# Designing a minibinder against an HNH endonuclease motif protein

A tryptophan, set among the loops beside a stretch of β-strand, marked the binding site on this HNH endonuclease signature motif containing protein from *Corynebacterium variabile*.

Target sequence: SVADLVRCLPDWETVLGDESEAYRFPTMQRAAMEGRDGHCRFPGCDIPADRCEHDHIVNSWHTSPDSDGPTSVANGMCLCRLHHALKTAGLWSAETVDAGVTVIWTGPAGVIAVTEADGPLSPARAGPDI

Starting 65-residue binder: RQRIRIYAKLKKYSFYAEYVKDEDGNDYAAVRPLNDDDNEEQRKYLKIFVLLLKILFGFKVKIVQ

All structures and binding effects here came from a model, and nothing was tested at the bench.

The binder's first strand paired with the target's strand at Ile112 and Val114, while its helix lay against a nonpolar patch around that tryptophan, Trp92. Each variant carried swaps in the binder and was compared with the working design, the best one up to that point.

## Y7V

Binder Tyr7 made a backbone hydrogen bond with target Ile112. With valine there, predicted affinity decreased, and no reliable binding mode emerged. Valine can make the same backbone bond, so the ring probably contributed something, perhaps by shielding the paired strands.

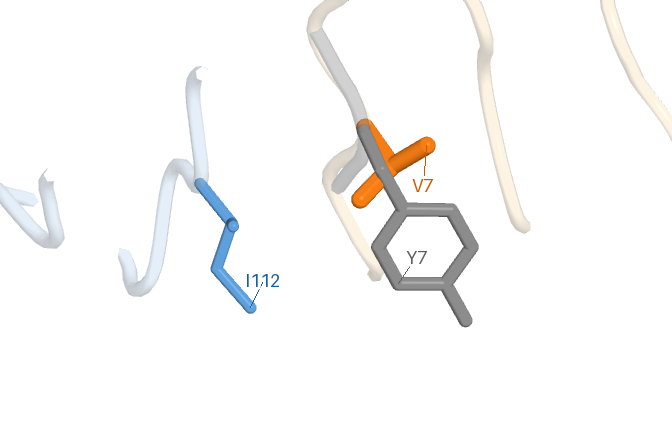
Y7V beside target Ile112, with the old side chain gray, the new one orange and target residues blue. Only one of the repeated predictions is pictured each time, with dashes for its possible hydrogen bonds; the text follows the consensus of the predictions, so the two can differ.

## R3K

Binder Arg3 only grazed target Val114, Thr115 and Glu116. Predicted affinity was essentially unchanged. Lysine kept the charge and the light contacts. Binder Arg5 lost its salt bridge to target Glu116, apparently at little cost.

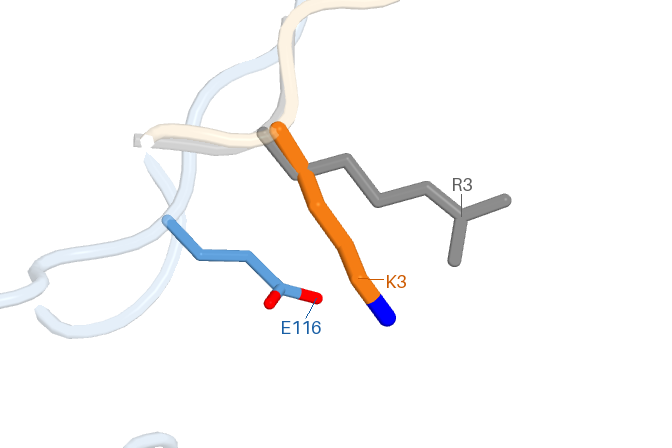
R3K near target Glu116.

## F57Y

Binder Phe57 nestled against target Phe42, Pro43, Trp92, Val111 and Ala113. The swap brought a large predicted loss, and the model could not place the binder reliably. Tyrosine adds only a hydroxyl, which this close, greasy pocket probably accommodated poorly.

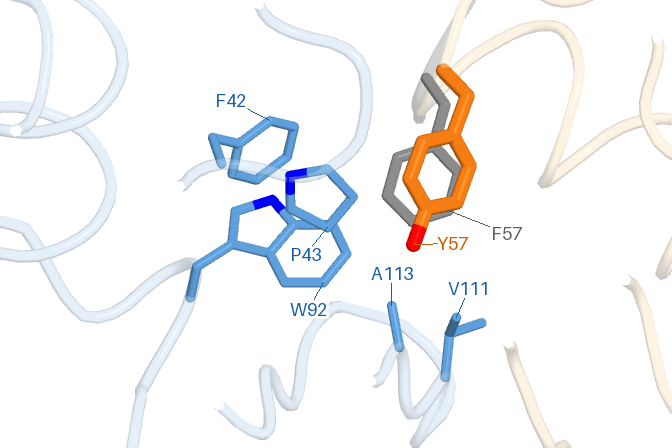
F57Y overlaid on the earlier pose, with target Phe42, Pro43, Trp92, Val111 and Ala113.

## Y19E/K21E/V31A/D37E

None of these binder positions had lasting contact with the target. Predicted affinity fell steeply, leaving the binding mode uncertain. The contacts did not explain this, though added negative charge or smaller strand side chains may have unsettled the binder's fold.

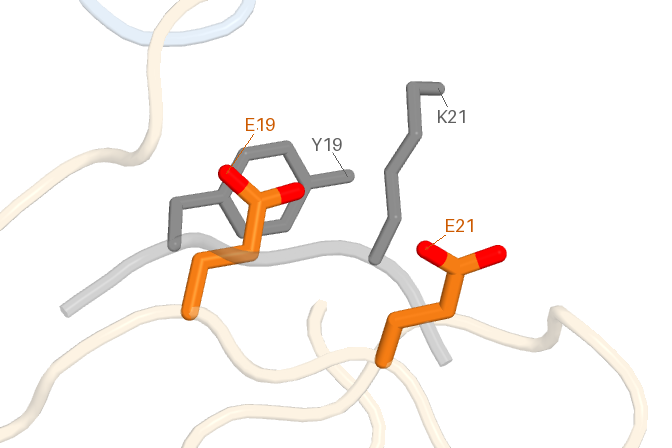
Y19E and K21E, with no target residue close enough to draw.

## I4H/R5M/Y7L/F59Y

Binder Ile4 touched target Pro43 and Thr115, and binder Phe59 touched target Gly44. Binder Arg5 and Tyr7 paired with the target strand, Arg5 also forming the salt bridge. The set was predicted to destabilize the complex severely, and no dependable pose was found. Losing the Tyr7 ring again may have contributed, as may the more polar side chains at 4 and 59.

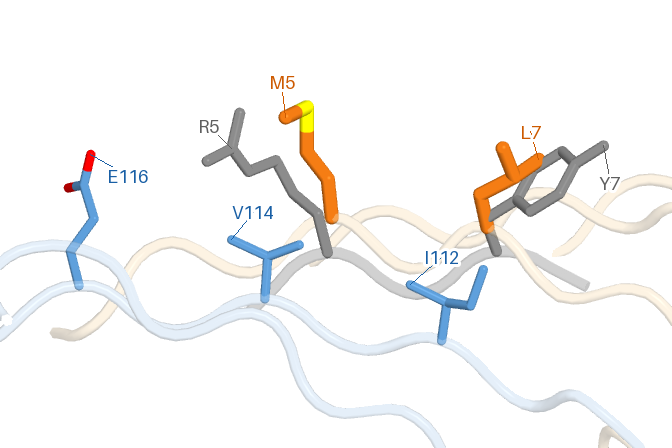
Y7L and R5M with target Ile112, Val114 and Glu116.

## N35S

Binder Asn35 sat in a loop off the interface. Serine made no appreciable difference to predicted affinity and also stayed clear of the target. The Arg5 salt bridge vanished again, further suggesting that it was dispensable.

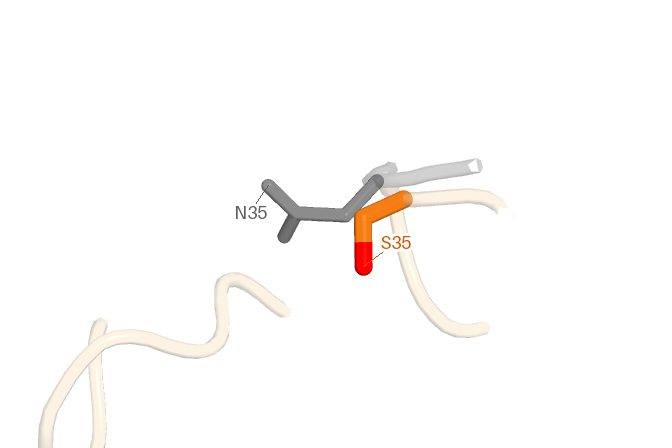
N35S, with no target residue in drawing range.

## I6V/A17G/K21E/I63P

Binder Ile6 rested on target Ala113, while the other positions had no stable contact. The result was a predicted loss, without a well-defined pose. Valine offers less nonpolar surface, and glycine and proline tend to weaken strands, so either the interface or the fold could have suffered.

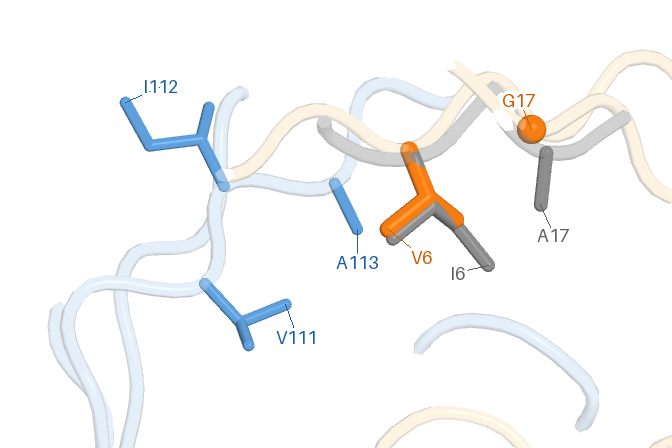
I6V and A17G with target Val111, Ile112 and Ala113.

## K44Y

Binder Lys44 lay on the helix without engaging the target. Predicted affinity increased, and this variant became the working design. Tyrosine made no lasting target contact either, so any benefit was presumably indirect, perhaps through packing within the binder.

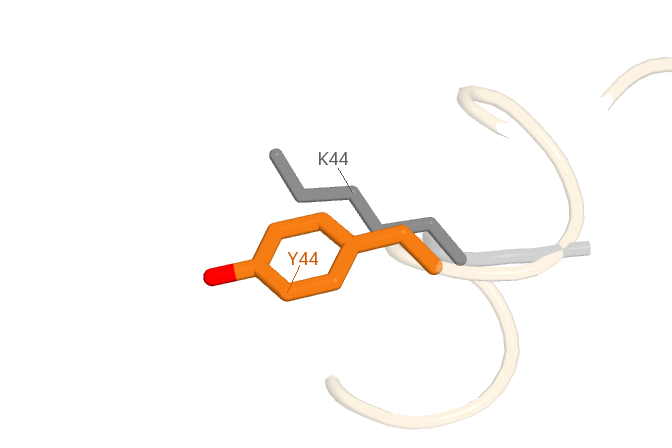
K44Y, with no target residue nearby to draw.

## R3K/A8F/K11G/I55L

Binder Arg3 brushed target Val114 to Glu116, binder Ala8 touched target Val111, and Lys11 and Ile55 were off the interface. Together the swaps gave a predicted gain and were carried forward.

Lys3 kept the same light contacts, Phe8 skimmed target Ala109 and Val111, and Gly11 and Leu55 stayed out of contact. Binder Tyr7 now leaned on target Ile112 and Val114, which may have tightened the strand pairing. No single swap could be credited, though R3K alone had been neutral.

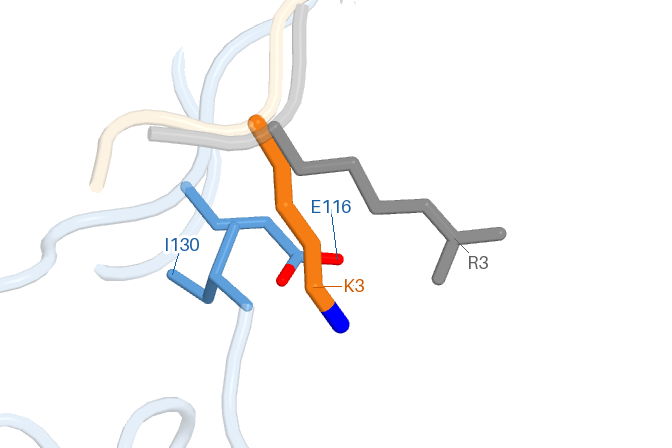
R3K with target Glu116 and Ile130.

## R1W/K3I/R5D/L52D

Binder Arg1 grazed target Asp118, Lys3 and Arg5 ran along the target strand near Glu116, and binder Leu52 covered target Ala109 and Val111. Predicted affinity dropped sharply, and no trustworthy complex formed in the model. Asp52 would bring a charge onto a nonpolar surface, and Asp5 might repel target Glu116.

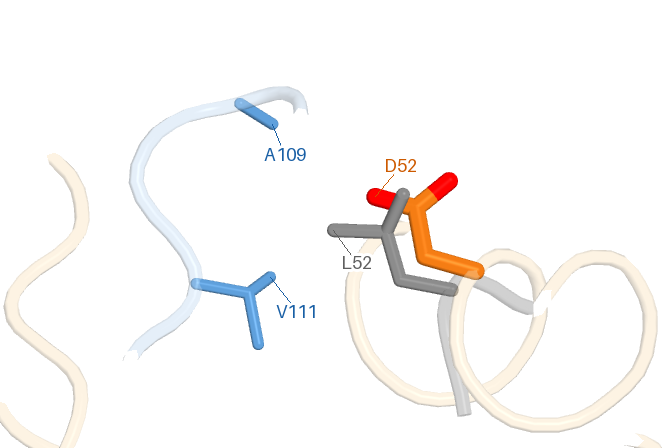
L52D overlaid on the earlier pose, with target Ala109 and Val111.

## R1K/K3N/L56R/F59L

Binder Leu56 lay against target Trp92, Pro108 and Val111, and Phe59 against target Gly44, while Arg1 and Lys3 made only glancing contacts. A large predicted loss followed, with the binder's placement unresolved. Arginine in the hydrophobic patch was a plausible cause, though it was not tested alone.

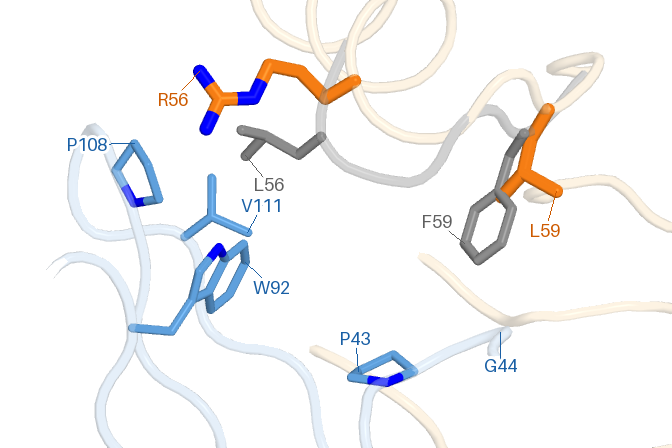
L56R and F59L overlaid on the earlier pose, with target Pro43, Gly44, Trp92, Pro108 and Val111.

## R1Y/Q2R/L56I/F57H

Binder Gln2 touched target His39 and Thr115 and hydrogen-bonded with target Gly44 and Asp118. Binder Arg1 skimmed Asp118, and Leu56 and Phe57 filled the Trp92 patch. These swaps were predicted to destabilize the complex greatly, and they gave no clear pose. Histidine is smaller and more polar than phenylalanine, and arginine may not have fitted the glutamine's niche.

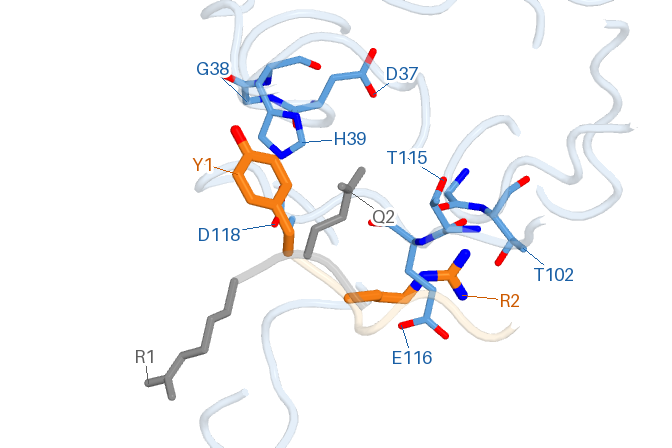
Q2R and R1Y overlaid on the earlier pose, with target residues including His39, Thr115, Glu116 and Asp118.

## V31A/D37E/E40D/K47S

All of these binder residues lay off the interface. The combination was predicted to stabilize the complex and became the working design. The new side chains had no lasting target contact, leaving the gain unexplained. Since V31A and D37E were tolerated here, Y19E and K21E looked likelier causes of the earlier loss, although the surrounding sequence had changed.

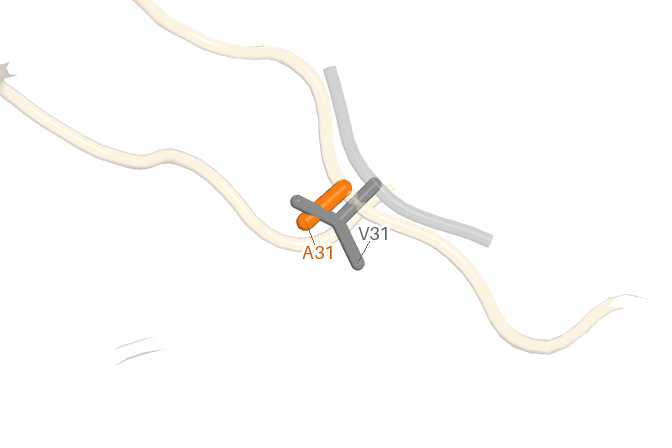
V31A, with no target residue close enough to show.

## R1K/R5E/L56Q/F57W

Binder Arg1 brushed target Asp118, Arg5 now held only its backbone bond to target Val114, and Leu56 and Phe57 sat against target Trp92 and its neighbors. Predicted affinity decreased greatly, and the binding mode was indeterminate. Polar glutamine and bulky tryptophan may both have disturbed the patch, while Glu5 put a like charge near target Glu116.

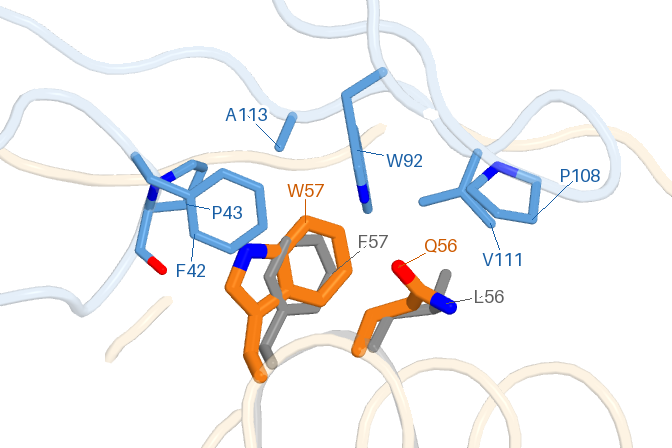
F57W and L56Q overlaid on the earlier pose, with target Phe42, Pro43, Trp92, Pro108, Val111 and Ala113.

## K21F

Binder Lys21, on the second strand, had no persistent target contact. Predicted affinity held about level, and the swap was not kept. Phenylalanine found no stable partner on the target, so its extra nonpolar surface apparently went unused.

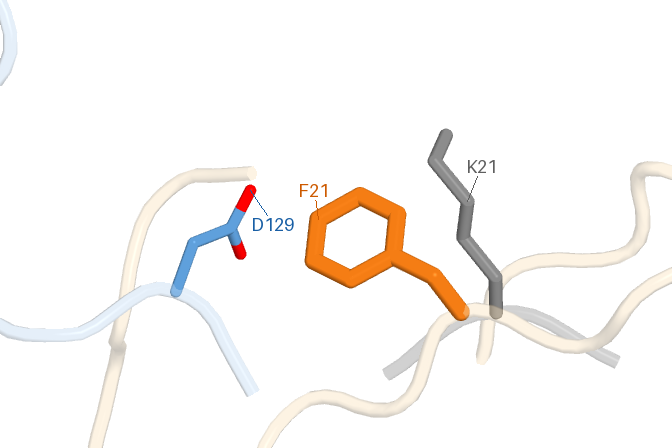
K21F with target Asp129.

## R1H/L52Y/L56I/F57W

Binder Leu52, Leu56 and Phe57 covered the target's nonpolar patch, from Phe42 and Pro43 across Trp92 to Ala109 and Val111, while Arg1 grazed target Asp118. The variant showed a predicted loss.

His1 stayed peripheral. Tyr52 and Trp57 hydrogen-bonded to the backbone of target Pro108 and Pro43, respectively, and binder Gln2 and Phe8 gained contacts. However, Trp57 lost target Phe42 and Val111, Ile56 kept only Trp92, and binder Phe59 left target Gly44. The new bonds seemingly could not repay the poorer nonpolar fit.

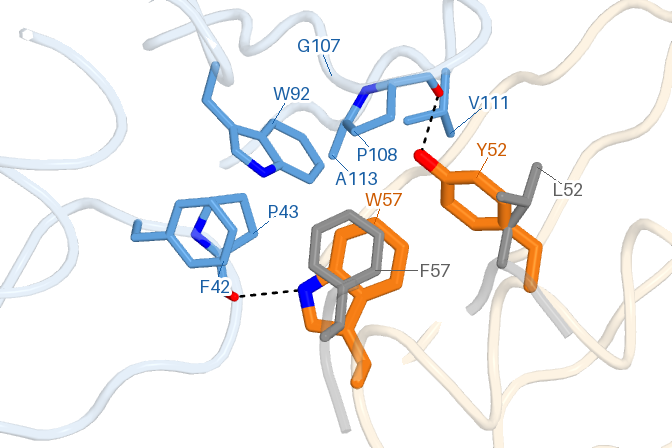
F57W and L52Y with target residues including Phe42, Pro43, Trp92, Pro108 and Val111.

## R1L/F8S/L56Q/F57L

Binder Phe8 by now rested on target Val111, next to Leu56 and Phe57 in the Trp92 patch, and Arg1 lightly touched target Asp118. The predicted loss was large.

Leu1 and Ser8 made only faint contacts. Gln56 hydrogen-bonded to the backbone of target Pro108 but gave up Trp92 and Val111, and Leu57 no longer reached Val111 or Ala113. Binder Gln2 lost its bond to target Asp118, and Tyr7 its packing against target Ile112. Uncovering Val111 from several sides probably mattered.

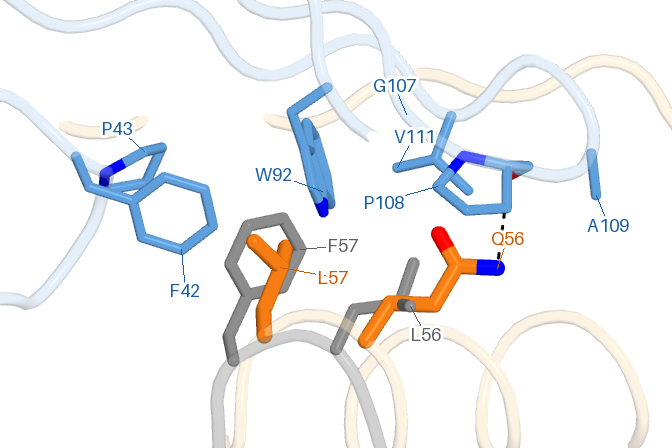
F57L and L56Q with target residues including Phe42, Pro43, Trp92, Pro108 and Val111.

## R1I/R5Y/I6L/F57Y

Binder Arg1 skimmed target Asp118, Arg5 paired with target Val114, and both Ile6 and Phe57 touched target Ala113, the latter from within its pocket. Predicted affinity fell a long way.

Ile1, Tyr5 and Leu6 preserved the old contacts. Tyr57 hydrogen-bonded to target Trp92 but lost Ala113, while binder Gln2 lost its bond to target Asp118 and Phe59 slipped off target Gly44. As F57Y alone had also brought a large predicted loss, the hydroxyl was the leading suspect, even with a bonding partner.

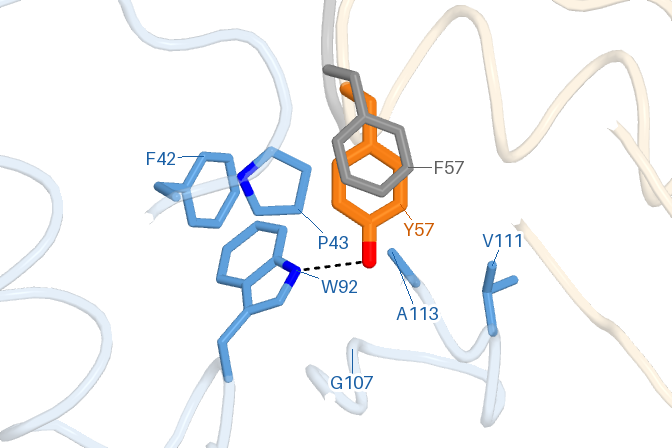
F57Y with target Phe42, Pro43, Trp92, Gly107, Val111 and Ala113.

## Q2R/I4L/I6S/F57L

Binder Gln2 bonded with target Gly44 and Asp118, Ile4 touched target Pro43 and Thr115, and Ile6 and Phe57 met at target Ala113. The swaps were predicted to destabilize the complex strongly, and no credible pose remained. Serine and leucine at 6 and 57 probably left the nonpolar surface underfilled, though the other swaps may have contributed.

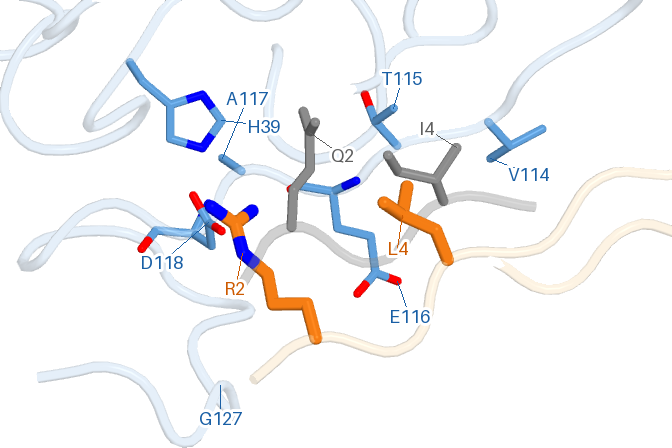
Q2R and I4L overlaid on the earlier pose, with target residues including His39, Thr115, Glu116 and Asp118.

## The resulting design

The best design overall combined K44Y, R3K/A8F/K11G/I55L and V31A/D37E/E40D/K47S. It showed a large predicted gain over the start, and its interface was modelled with confidence.

Final sequence: RQKIRIYFKLGKYSFYAEYVKDEDGNDYAAARPLNDEDNDEQRYYLSIFVLLLKLLFGFKVKIVQ

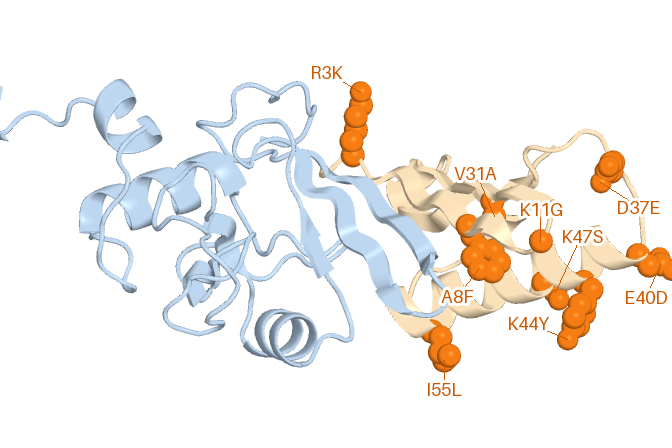
The final complex, with the target pale blue, the binder pale orange and side chains that differ from the start as orange spheres.

## What this target wants

The predictions favored a paired strand beside a snug hydrophobic patch. On the binder's helix, they favored phenylalanine at 57, against target Phe42, Pro43, Trp92, Val111 and Ala113, with leucines at 52 and 56 alongside and Phe59 over target Gly44. Tyrosine at 57 was disfavored on its own, whereas other replacements in this patch were tried only in groups.

Along the strand, they favored backbone pairing from binder positions 5 and 7 to target Val114 and Ile112, with tyrosine at 7. The best design also had isoleucines at 4 and 6, phenylalanine at 8 and a hydrogen-bonding glutamine at 2. The salt bridge to target Glu116 appeared optional, though both variants with an acid at 5 had large predicted losses.

The predictions argued against putting charges on the patch or trading its nonpolar contacts for hydrogen bonds. The predicted gains came with those core residues intact and with swaps at the rim or away from the interface.